# Replacements at the interface of a nanobody with a PqqD family protein

The target is a PqqD family protein from Pseudorhodoplanes sp.

Target sequence: MSVTAVGTTGVGVTVDSVLVRDMTVAAAPIDSGVAVLDLRAGNYVALNAVAGEIWFMLSEPRRVNEIFDILAADYGVGRATLLRDVLPFLQTLVDKRLVRPLDRSEIR

Starting nanobody (VHH), numbered sequentially along the chain: QVQLVESGGGLVQAGGSLRLSCAASGRIFFTSLMGWFRQAPGKEREFVAVVRLLGGSTDYAHSVKGRFTISRDNAKNTVYLQMNSLKPEDTAVYYCAVLDSDLFDNEETYWGQGTQVTVSS

This is the structural model for those sequences.
Amino acid sequence: MSVTAVGTTGVGVTVDSVLVRDMTVAAAPIDSGVAVLDLRAGNYVALNAVAGEIWFMLSEPRRVNEIFDILAADYGVGRATLLRDVLPFLQTLVDKRLVRPLDRSEIR
Amino acid sequence: QVQLVESGGGLVQAGGSLRLSCAASGRIFFTSLMGWFRQAPGKEREFVAVVRLLGGSTDYAHSVKGRFTISRDNAKNTVYLQMNSLKPEDTAVYYCAVLDSDLFDNEETYWGQGTQVTVSS
């Protein structure tokens, strides 16, 4: 059963959600990770190195469970930790409109 | 908030061993570091050893490499410092630290209260 986090937009990200980065944002490396530029607002968001890898995964549509599987395989991090630390991060990216959830009609 | 509780300090003769423990409570992001620093009387606090929570890689100050080993117990959210071949120069207050870094690169450093290690000649 997927856990839905209540966000400011009313769109809840779950482990079954499919996410993709917004095509209008750009990213550039910085000393500690990645800066993501919201070209429309002229602002940026800093991401650490691990978050930057997640951002790269979202260059194409990805199910949240797939992101979790990759992180678990690459870093040995447990699922409980991923749910605690990464799911809210993904929700924040969706709330900031840097990442877009695909609805069910767009997945099939 | 993260709280750190050190234990295991004490008085030991040169050549001896001690094992320090640091139990962390509260939420620590998986991308954080845990480690040990020390401060001898009249000196600046200096780096001793660190372990990355993600992947478990370690690093050490040159002065302790080969004698000290940092390790952690993920189940207990605890790090240890095994100190072997102790020298009088290792006498200091040893502090546990968490260098917490979330995915948005927000950083916070938490310190324990310190535990005294005294190495007699």
């Amino acid at each position: 059963m997927s856990v839905t986090a209540v966000g400011t937009t009313g769109v809840g990200v779950t482990v079954d959600s499919v996410l993709v980065r917004d095509m209008t944002v750009a990213a550039a490396p910085i000393d500690s990770g990645v800066a993501v530029l919201d070209l429309r607002a002229g602002n940026y968001v800093a991401l650490n190195a691990v978050a930057g890898e997640i951002w790269f995964m979202l260059s194409e549509p990805r199910r949240v469970n797939e992101i979790f599987d990759i992180l678990a395989a690459d870093y040995g991090v447990g699922r409980a930790t991923l749910l605690r630390d990464v799911l809210p991060f993904l929700q924040t990216l969706v709330d900031k409109r840097l990442v877009r959830p695909l609805d069910r009609s767009e997945i099939r | 908030q993260v709280q750190l509780v050190e234990s295991g300090g004490g008085l030991v003769q040169a050549g001896g061993s001690l094992r320090l423990s640091c139990a962390a409570s509260g939420r620590i992001f998986f991308t954080s570091l845990m480690g040990w620093f020390r401060q001898a009387p009249g000196k600046e606090r200096e780096f001793v050893a660190v372990v990355r929570l993600l992947g478990g890689s370690t690093d050490y100050a040159h002065s302790v490499k080969g004698r000290f080993t940092i390790s952690r117990d993920n189940a207990k959210n605890t790090v240890y410092l095994q100190m072997n071949s102790l020298k009088p120069e290792d006498t200091a207050v040893y502090y546990c630290a968490v260098l917490d870094s979330d995915l948005f690169d927000n950083e916070e450093t938490y310190w324990g209260q310190g535990t005294q290690v005294t190495v007699s000649s």

All structures and binding outcomes described here are computed predictions, not experimental measurements.

## CDR1 position 30

The first variant carries F30M in CDR1. The starting nanobody has no reliable placement on the target, so no contacts can be assigned to F30. Predicted affinity rises sharply, and the variant becomes the baseline, the design on which further replacements are made and judged. M30 rests against target helix residues T81, D85 and V86, and its backbone hydrogen-bonds to D85. A flexible, unbranched side chain probably fits this surface more easily than a rigid ring.

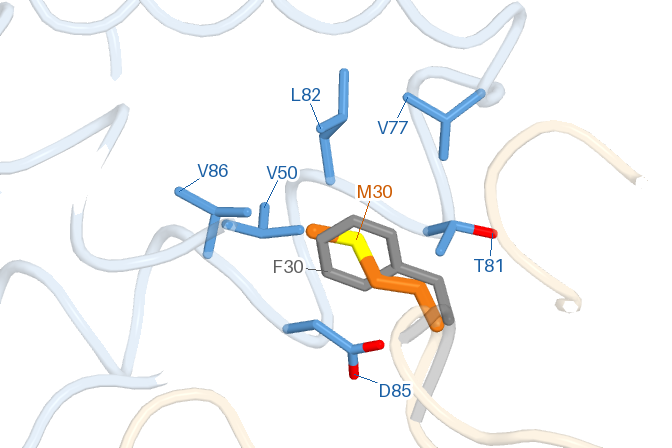
F30M near target T81, D85 and V86, with the old side chain in gray, the new one in orange and target residues in blue. Dashes in these pictures mark polar contacts in a single prediction; only those that persist from model to model count as bonds in the text.

M30I puts a β-branched residue in place of the methionine that lies against target T81, D85 and V86. The variant ranks far worse, and M30 stays. No dependable binding mode emerges, which suggests that shape matters here as well as hydrophobicity.

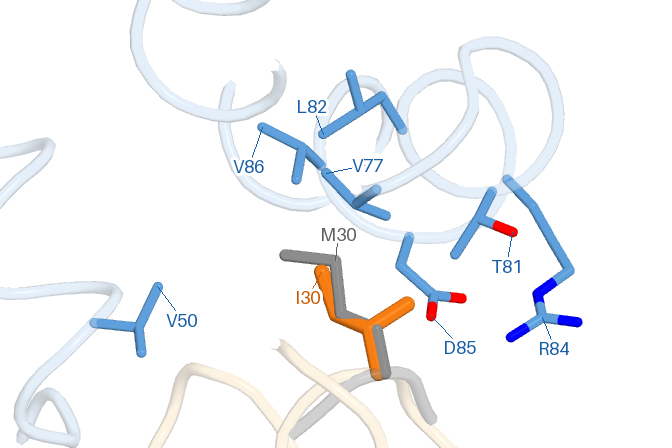
M30I with nearby target residues, including V77, T81, D85 and V86.

## CDR3 positions 101 and 103

In S101E+L103F, the original serine only grazes target N48, while the leucine pairs its backbone with that of N48 and contacts target V50, A51, V86 and F89. The combination is expected to enhance affinity, and both replacements enter the baseline. E101 remains marginal, and binder D105 loses its packing against N48. F103 keeps the leucine's contacts and also reaches target I54 and D85. The larger ring plausibly fills the mostly nonpolar space between the target helices more completely, although neither replacement is tested alone.

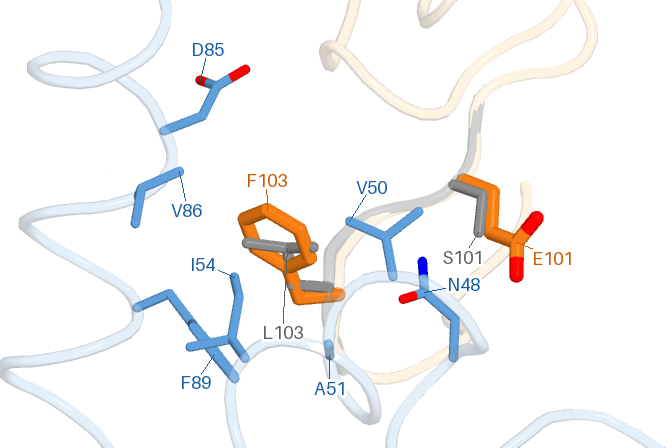
S101E+L103F with target N48, V50, A51, I54, D85, V86 and F89.

## CDR1 position 28 and CDR2

I28P alters a CDR1 residue whose backbone hydrogen-bonds to target R84. The replacement is predicted to be deleterious and is not kept. P28 preserves that bond, but neighboring binder R27 loses its salt bridge to target D85. Proline may restrict the loop enough to shift the arginine, though the lost bridge is not necessarily the cause of the decline.

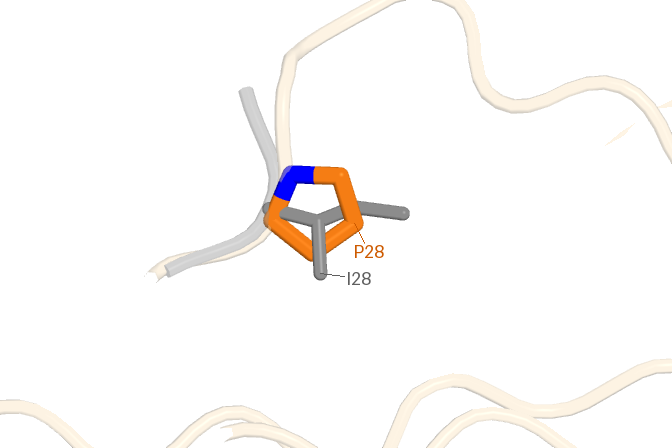
I28P, with no target residue close enough to be drawn.

I28P+G55S combines the same proline, at the position bonded to target R84, with a replacement of the CDR2 glycine that brushes target Y75. Predicted affinity falls steeply, leaving the baseline as it is. The nanobody can no longer be placed with confidence. Since I28P alone costs less, serine probably adds a penalty, perhaps because the CDR2 turn needs a conformation that glycine adopts more readily.

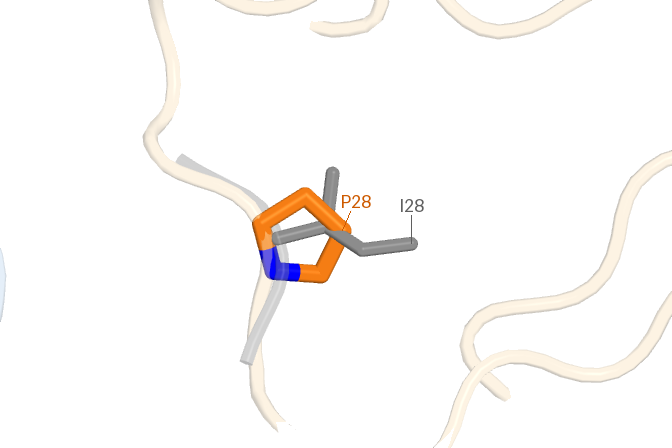
The I28P replacement of I28P+G55S, with no target residue in drawing range.

R52S shortens a CDR2 arginine that has no persistent contact with the target. The variant is inferior by the score, so R52 remains. S52 likewise makes no lasting contact, and binder M30 gains packing against target V77. These contacts do not explain the loss.

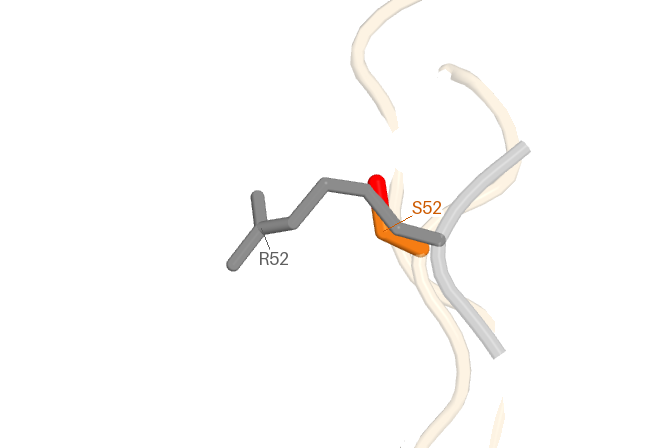
R52S, with no target residue near enough to appear.

## Contact residues of CDR3 and CDR1

F104I+D105E changes adjacent CDR3 residues. F104 lies against target L47, F89, T92 and L93, and D105 hydrogen-bonds to target S32. The pair is expected to reduce affinity greatly and is dropped. The modelled complex is too uncertain to assign new contacts. Removing a broad ring from a hydrophobic patch is a plausible cause, but the longer acidic side chain may also contribute.

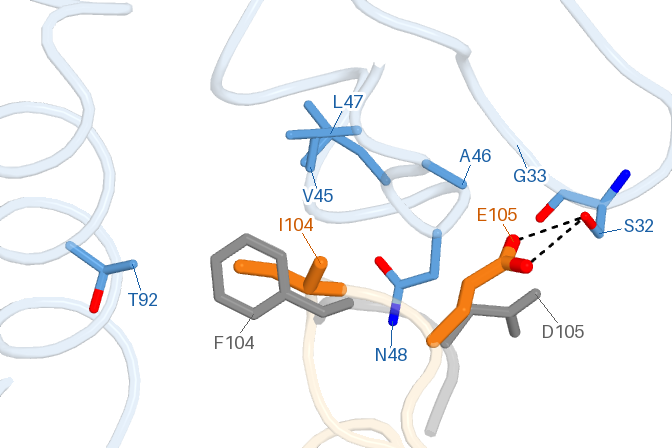
F104I+D105E with target residues including S32, V45, L47, N48 and T92.

M30R introduces a positive charge where methionine meets target T81, D85 and V86. This variant ranks far below the baseline, which keeps M30. No reliable pose is found. Although arginine could in principle pair with D85, its bulky, strongly hydrated end is probably a poor match for the nonpolar surface around V86.

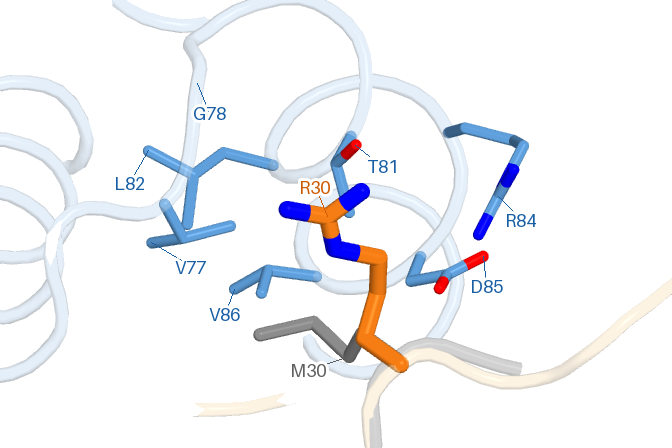
M30R laid onto the earlier design's pose, with target residues including T81, D85 and V86.

R27N+T31I replaces two polar CDR1 residues. R27 forms a salt bridge with target D85 and, despite the like charge, lies against target R84 and hydrogen-bonds to its backbone. T31 hydrogen-bonds to target N48 and touches V50. The combination is predicted to be strongly deleterious, and neither replacement is retained. The binding mode becomes uncertain. Asparagine cannot form the salt bridge and isoleucine lacks threonine's hydroxyl, so either loss, or both, could be responsible.

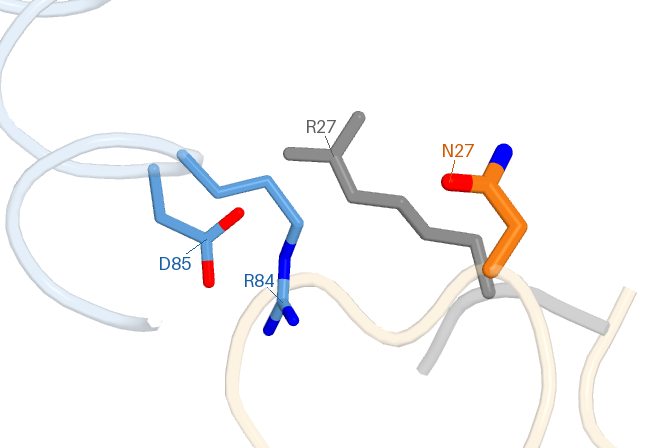
The R27N replacement of R27N+T31I, beside target R84 and D85.

D105G removes the side chain of the CDR3 aspartate that hydrogen-bonds to target S32. Predicted affinity rises, and G105 joins M30, E101 and F103 in the baseline. The glycine makes only glancing contact with target N48, so the bond to S32 appears dispensable. Glycine may let the loop settle more comfortably, or it may avoid the cost of partly burying a charge.

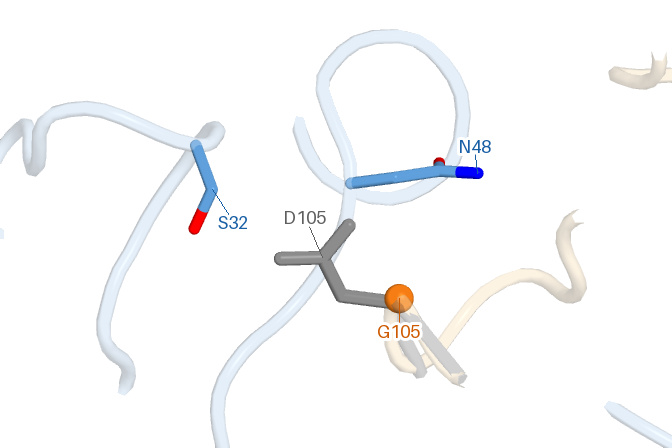
D105G with target S32 and N48.

## Peripheral residues of CDR2 and CDR1

R52S is now made on the baseline containing G105, where R52 again has no stable target partner. The variant is far inferior by the score and is set aside. S52 does not engage the target either, so direct contacts offer no explanation. A penalty in both backgrounds suggests an indirect role for the arginine, possibly in supporting the nanobody's own loops.

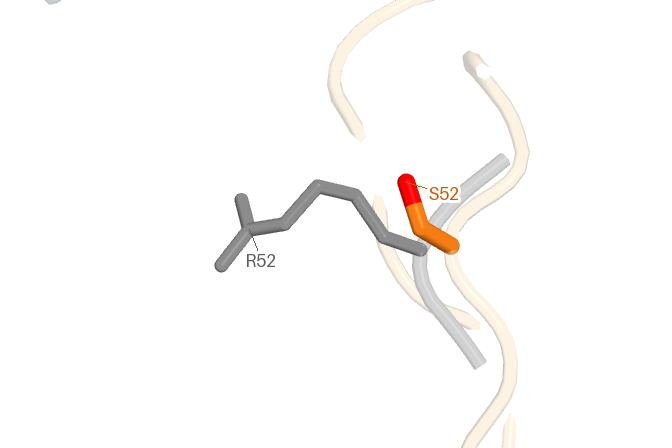
R52S, with no target residue close enough to be shown.

I28P+L33A changes the residue whose backbone bonds to target R84, together with a CDR1 leucine that makes no sustained target contact. The pair is predicted to be roughly neutral, and the baseline is unchanged. P28 keeps the backbone bond, and A33 stays out of regular contact. Binder R27 again loses its salt bridge to target D85 but gains a backbone hydrogen bond to R84, while binder E101 gains a hydrogen bond to target N48. These gains may offset the loss. Because the baseline has changed since I28P was tested alone, the milder result cannot be credited to L33A.

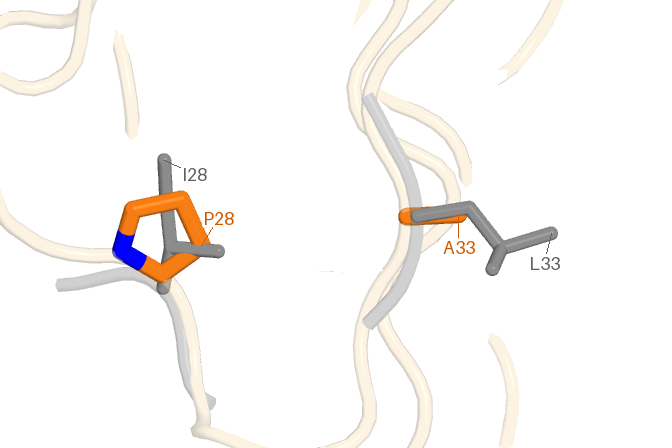
I28P+L33A, with no target residue within drawing distance.

## CDR3 along the target strand

F104D substitutes a carboxylate for the ring that, in the current baseline, covers target strand residues V45 and L47 and helix residues F89 and T92. The replacement is expected to reduce affinity severely and is not adopted. D104 only skims target A46, L47 and F89. A short, charged side chain probably leaves this largely hydrophobic patch uncovered and finds no compensating partner.

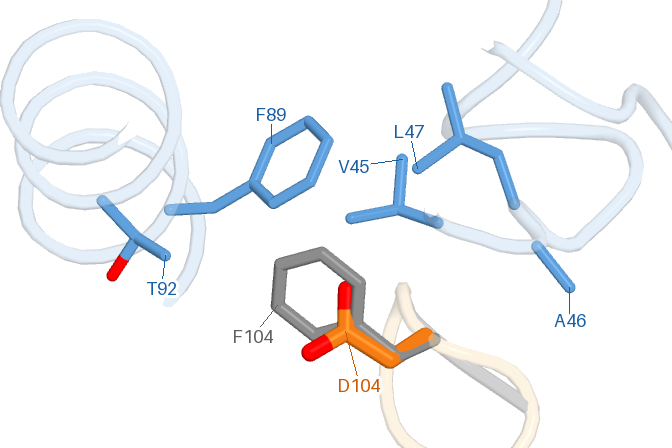
F104D with target V45, A46, L47, F89 and T92.

D102E adds a methylene group to a residue whose backbone hydrogen-bonds to target N48. The variant ranks much worse, and D102 is retained. E102 keeps the bond, and binder F104 even gains contacts with target L93 and K96, so the contacts do not account for the result. The shorter aspartate may help set the shape of CDR3.

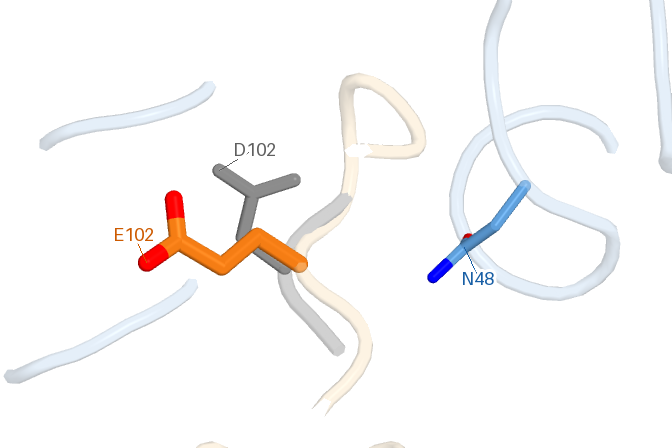
D102E beside target N48.

F104V places a small hydrophobic residue where phenylalanine spans target V45, L47, F89 and T92. Predicted affinity falls markedly, so F104 stays. Valine retains only the packing against V45. Taken with F104D, this implies that the site needs both nonpolar character and enough reach to bridge the strand and the helix.

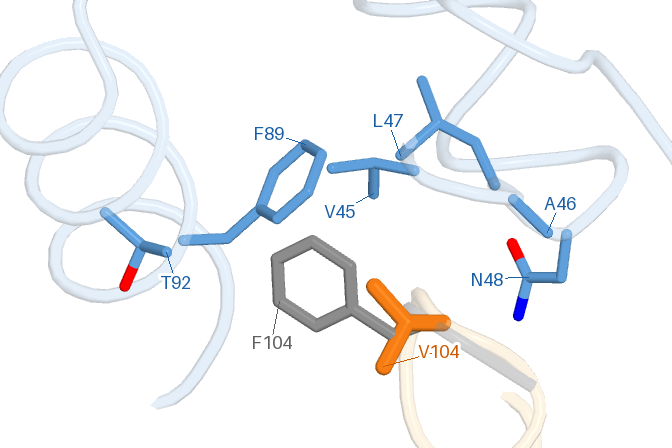
F104V with target residues including V45, L47, F89 and T92.

## Loops facing the target helices

M30I is made on the present baseline, in which M30 still contacts target T81, D85 and V86. It ranks worse, and methionine is kept. This time a pose is defined: I30 maintains the backbone bond to D85 and lies against target V77, T81 and D85, but no longer reaches V86. The longer, unbranched methionine probably extends to nonpolar surface that isoleucine misses.

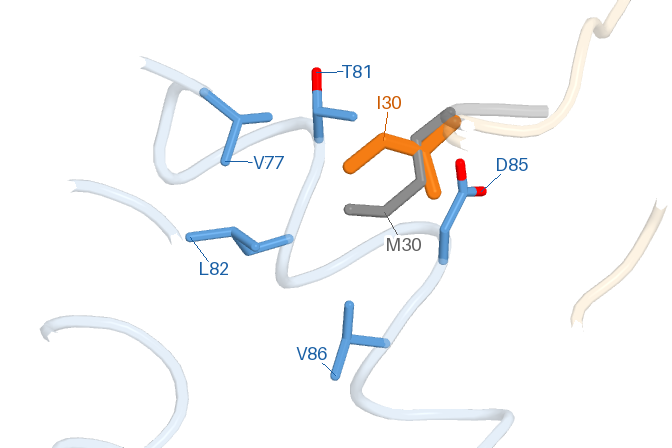
M30I with target V77, T81, L82, D85 and V86.

F29H exchanges the CDR1 ring resting on target D85 for a smaller, more polar one. Predicted affinity is about the same, and the baseline retains F29. H29 has only slight contact with D85, while binder E101 gains packing against target N48. The phenyl ring's contact with an acidic residue may contribute little, or the new contact may make up for it.

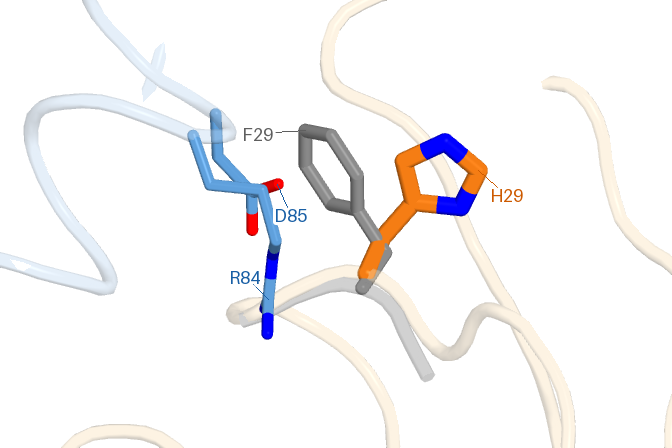
F29H beside target R84 and D85.

T31W+F103I enlarges a CDR1 residue and shrinks a CDR3 residue. T31 hydrogen-bonds to target N48 and touches V50, while F103 pairs with the N48 backbone and sits among target V50, A51, I54, D85, V86 and F89. The variant is greatly inferior by the score and is not carried forward. No trustworthy pose remains. Tryptophan may crowd the region around N48 and isoleucine may underfill the space between the helices, but their effects cannot be separated.

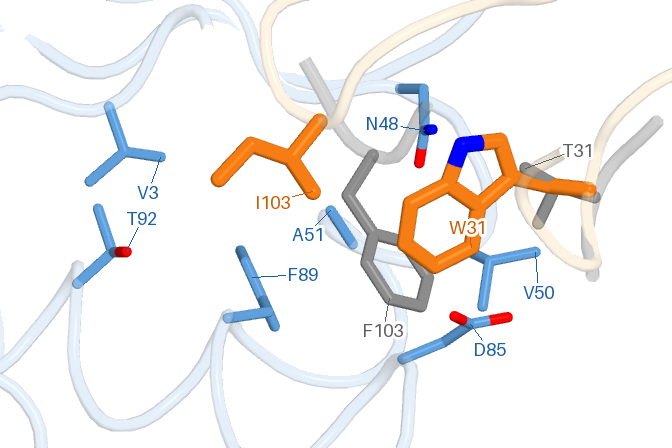
T31W+F103I with target residues including N48, V50, A51, D85 and F89.

## The interface as a whole

The best design is F30M+S101E+L103F+D105G. It ranks far better than the starting nanobody, and its interface is predicted with confidence.

Its sequence is: QVQLVESGGGLVQAGGSLRLSCAASGRIFMTSLMGWFRQAPGKEREFVAVVRLLGGSTDYAHSVKGRFTISRDNAKNTVYLQMNSLKPEDTAVYYCAVLDEDFFGNEETYWGQGTQVTVSS

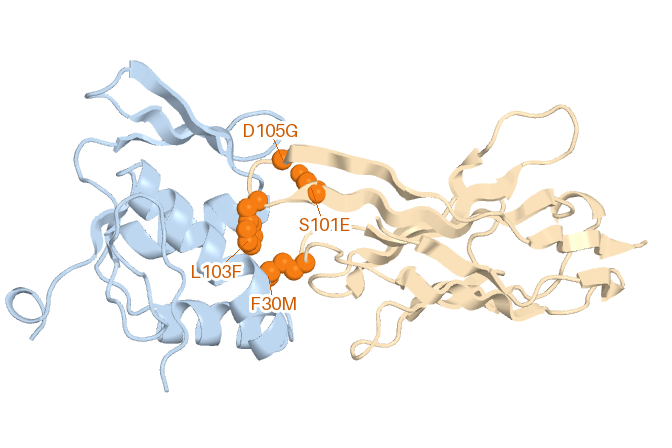
The whole final complex, with the target in pale blue, the nanobody in pale orange and the side chains that differ from the start as orange spheres.

The predictions favor an interface built on three hydrophobic binder residues. Position 30 prefers a long, unbranched methionine against target T81, D85 and V86. Position 103 suits an aromatic ring between the target helices, although it was only changed alongside other positions. Position 104 favors a large ring spanning target V45, L47, F89 and T92. Binder L54, which was never varied, adds packing against target V50, Y75 and V77.

Polar contacts surround this core. Binder T31 and the backbones of D102 and F103 hydrogen-bond to target N48, while binder R27 and the backbones of I28 and M30 engage target R84 and D85. The predictions also prefer glycine to aspartate at binder position 105, and they tolerate histidine at 29.

They disfavor phenylalanine, isoleucine or arginine at binder position 30, small or acidic residues at 104, and glutamate at 102. Proline at 28 brings no predicted benefit in any variant tested, and R52 is best kept even though it makes no lasting contact with the target.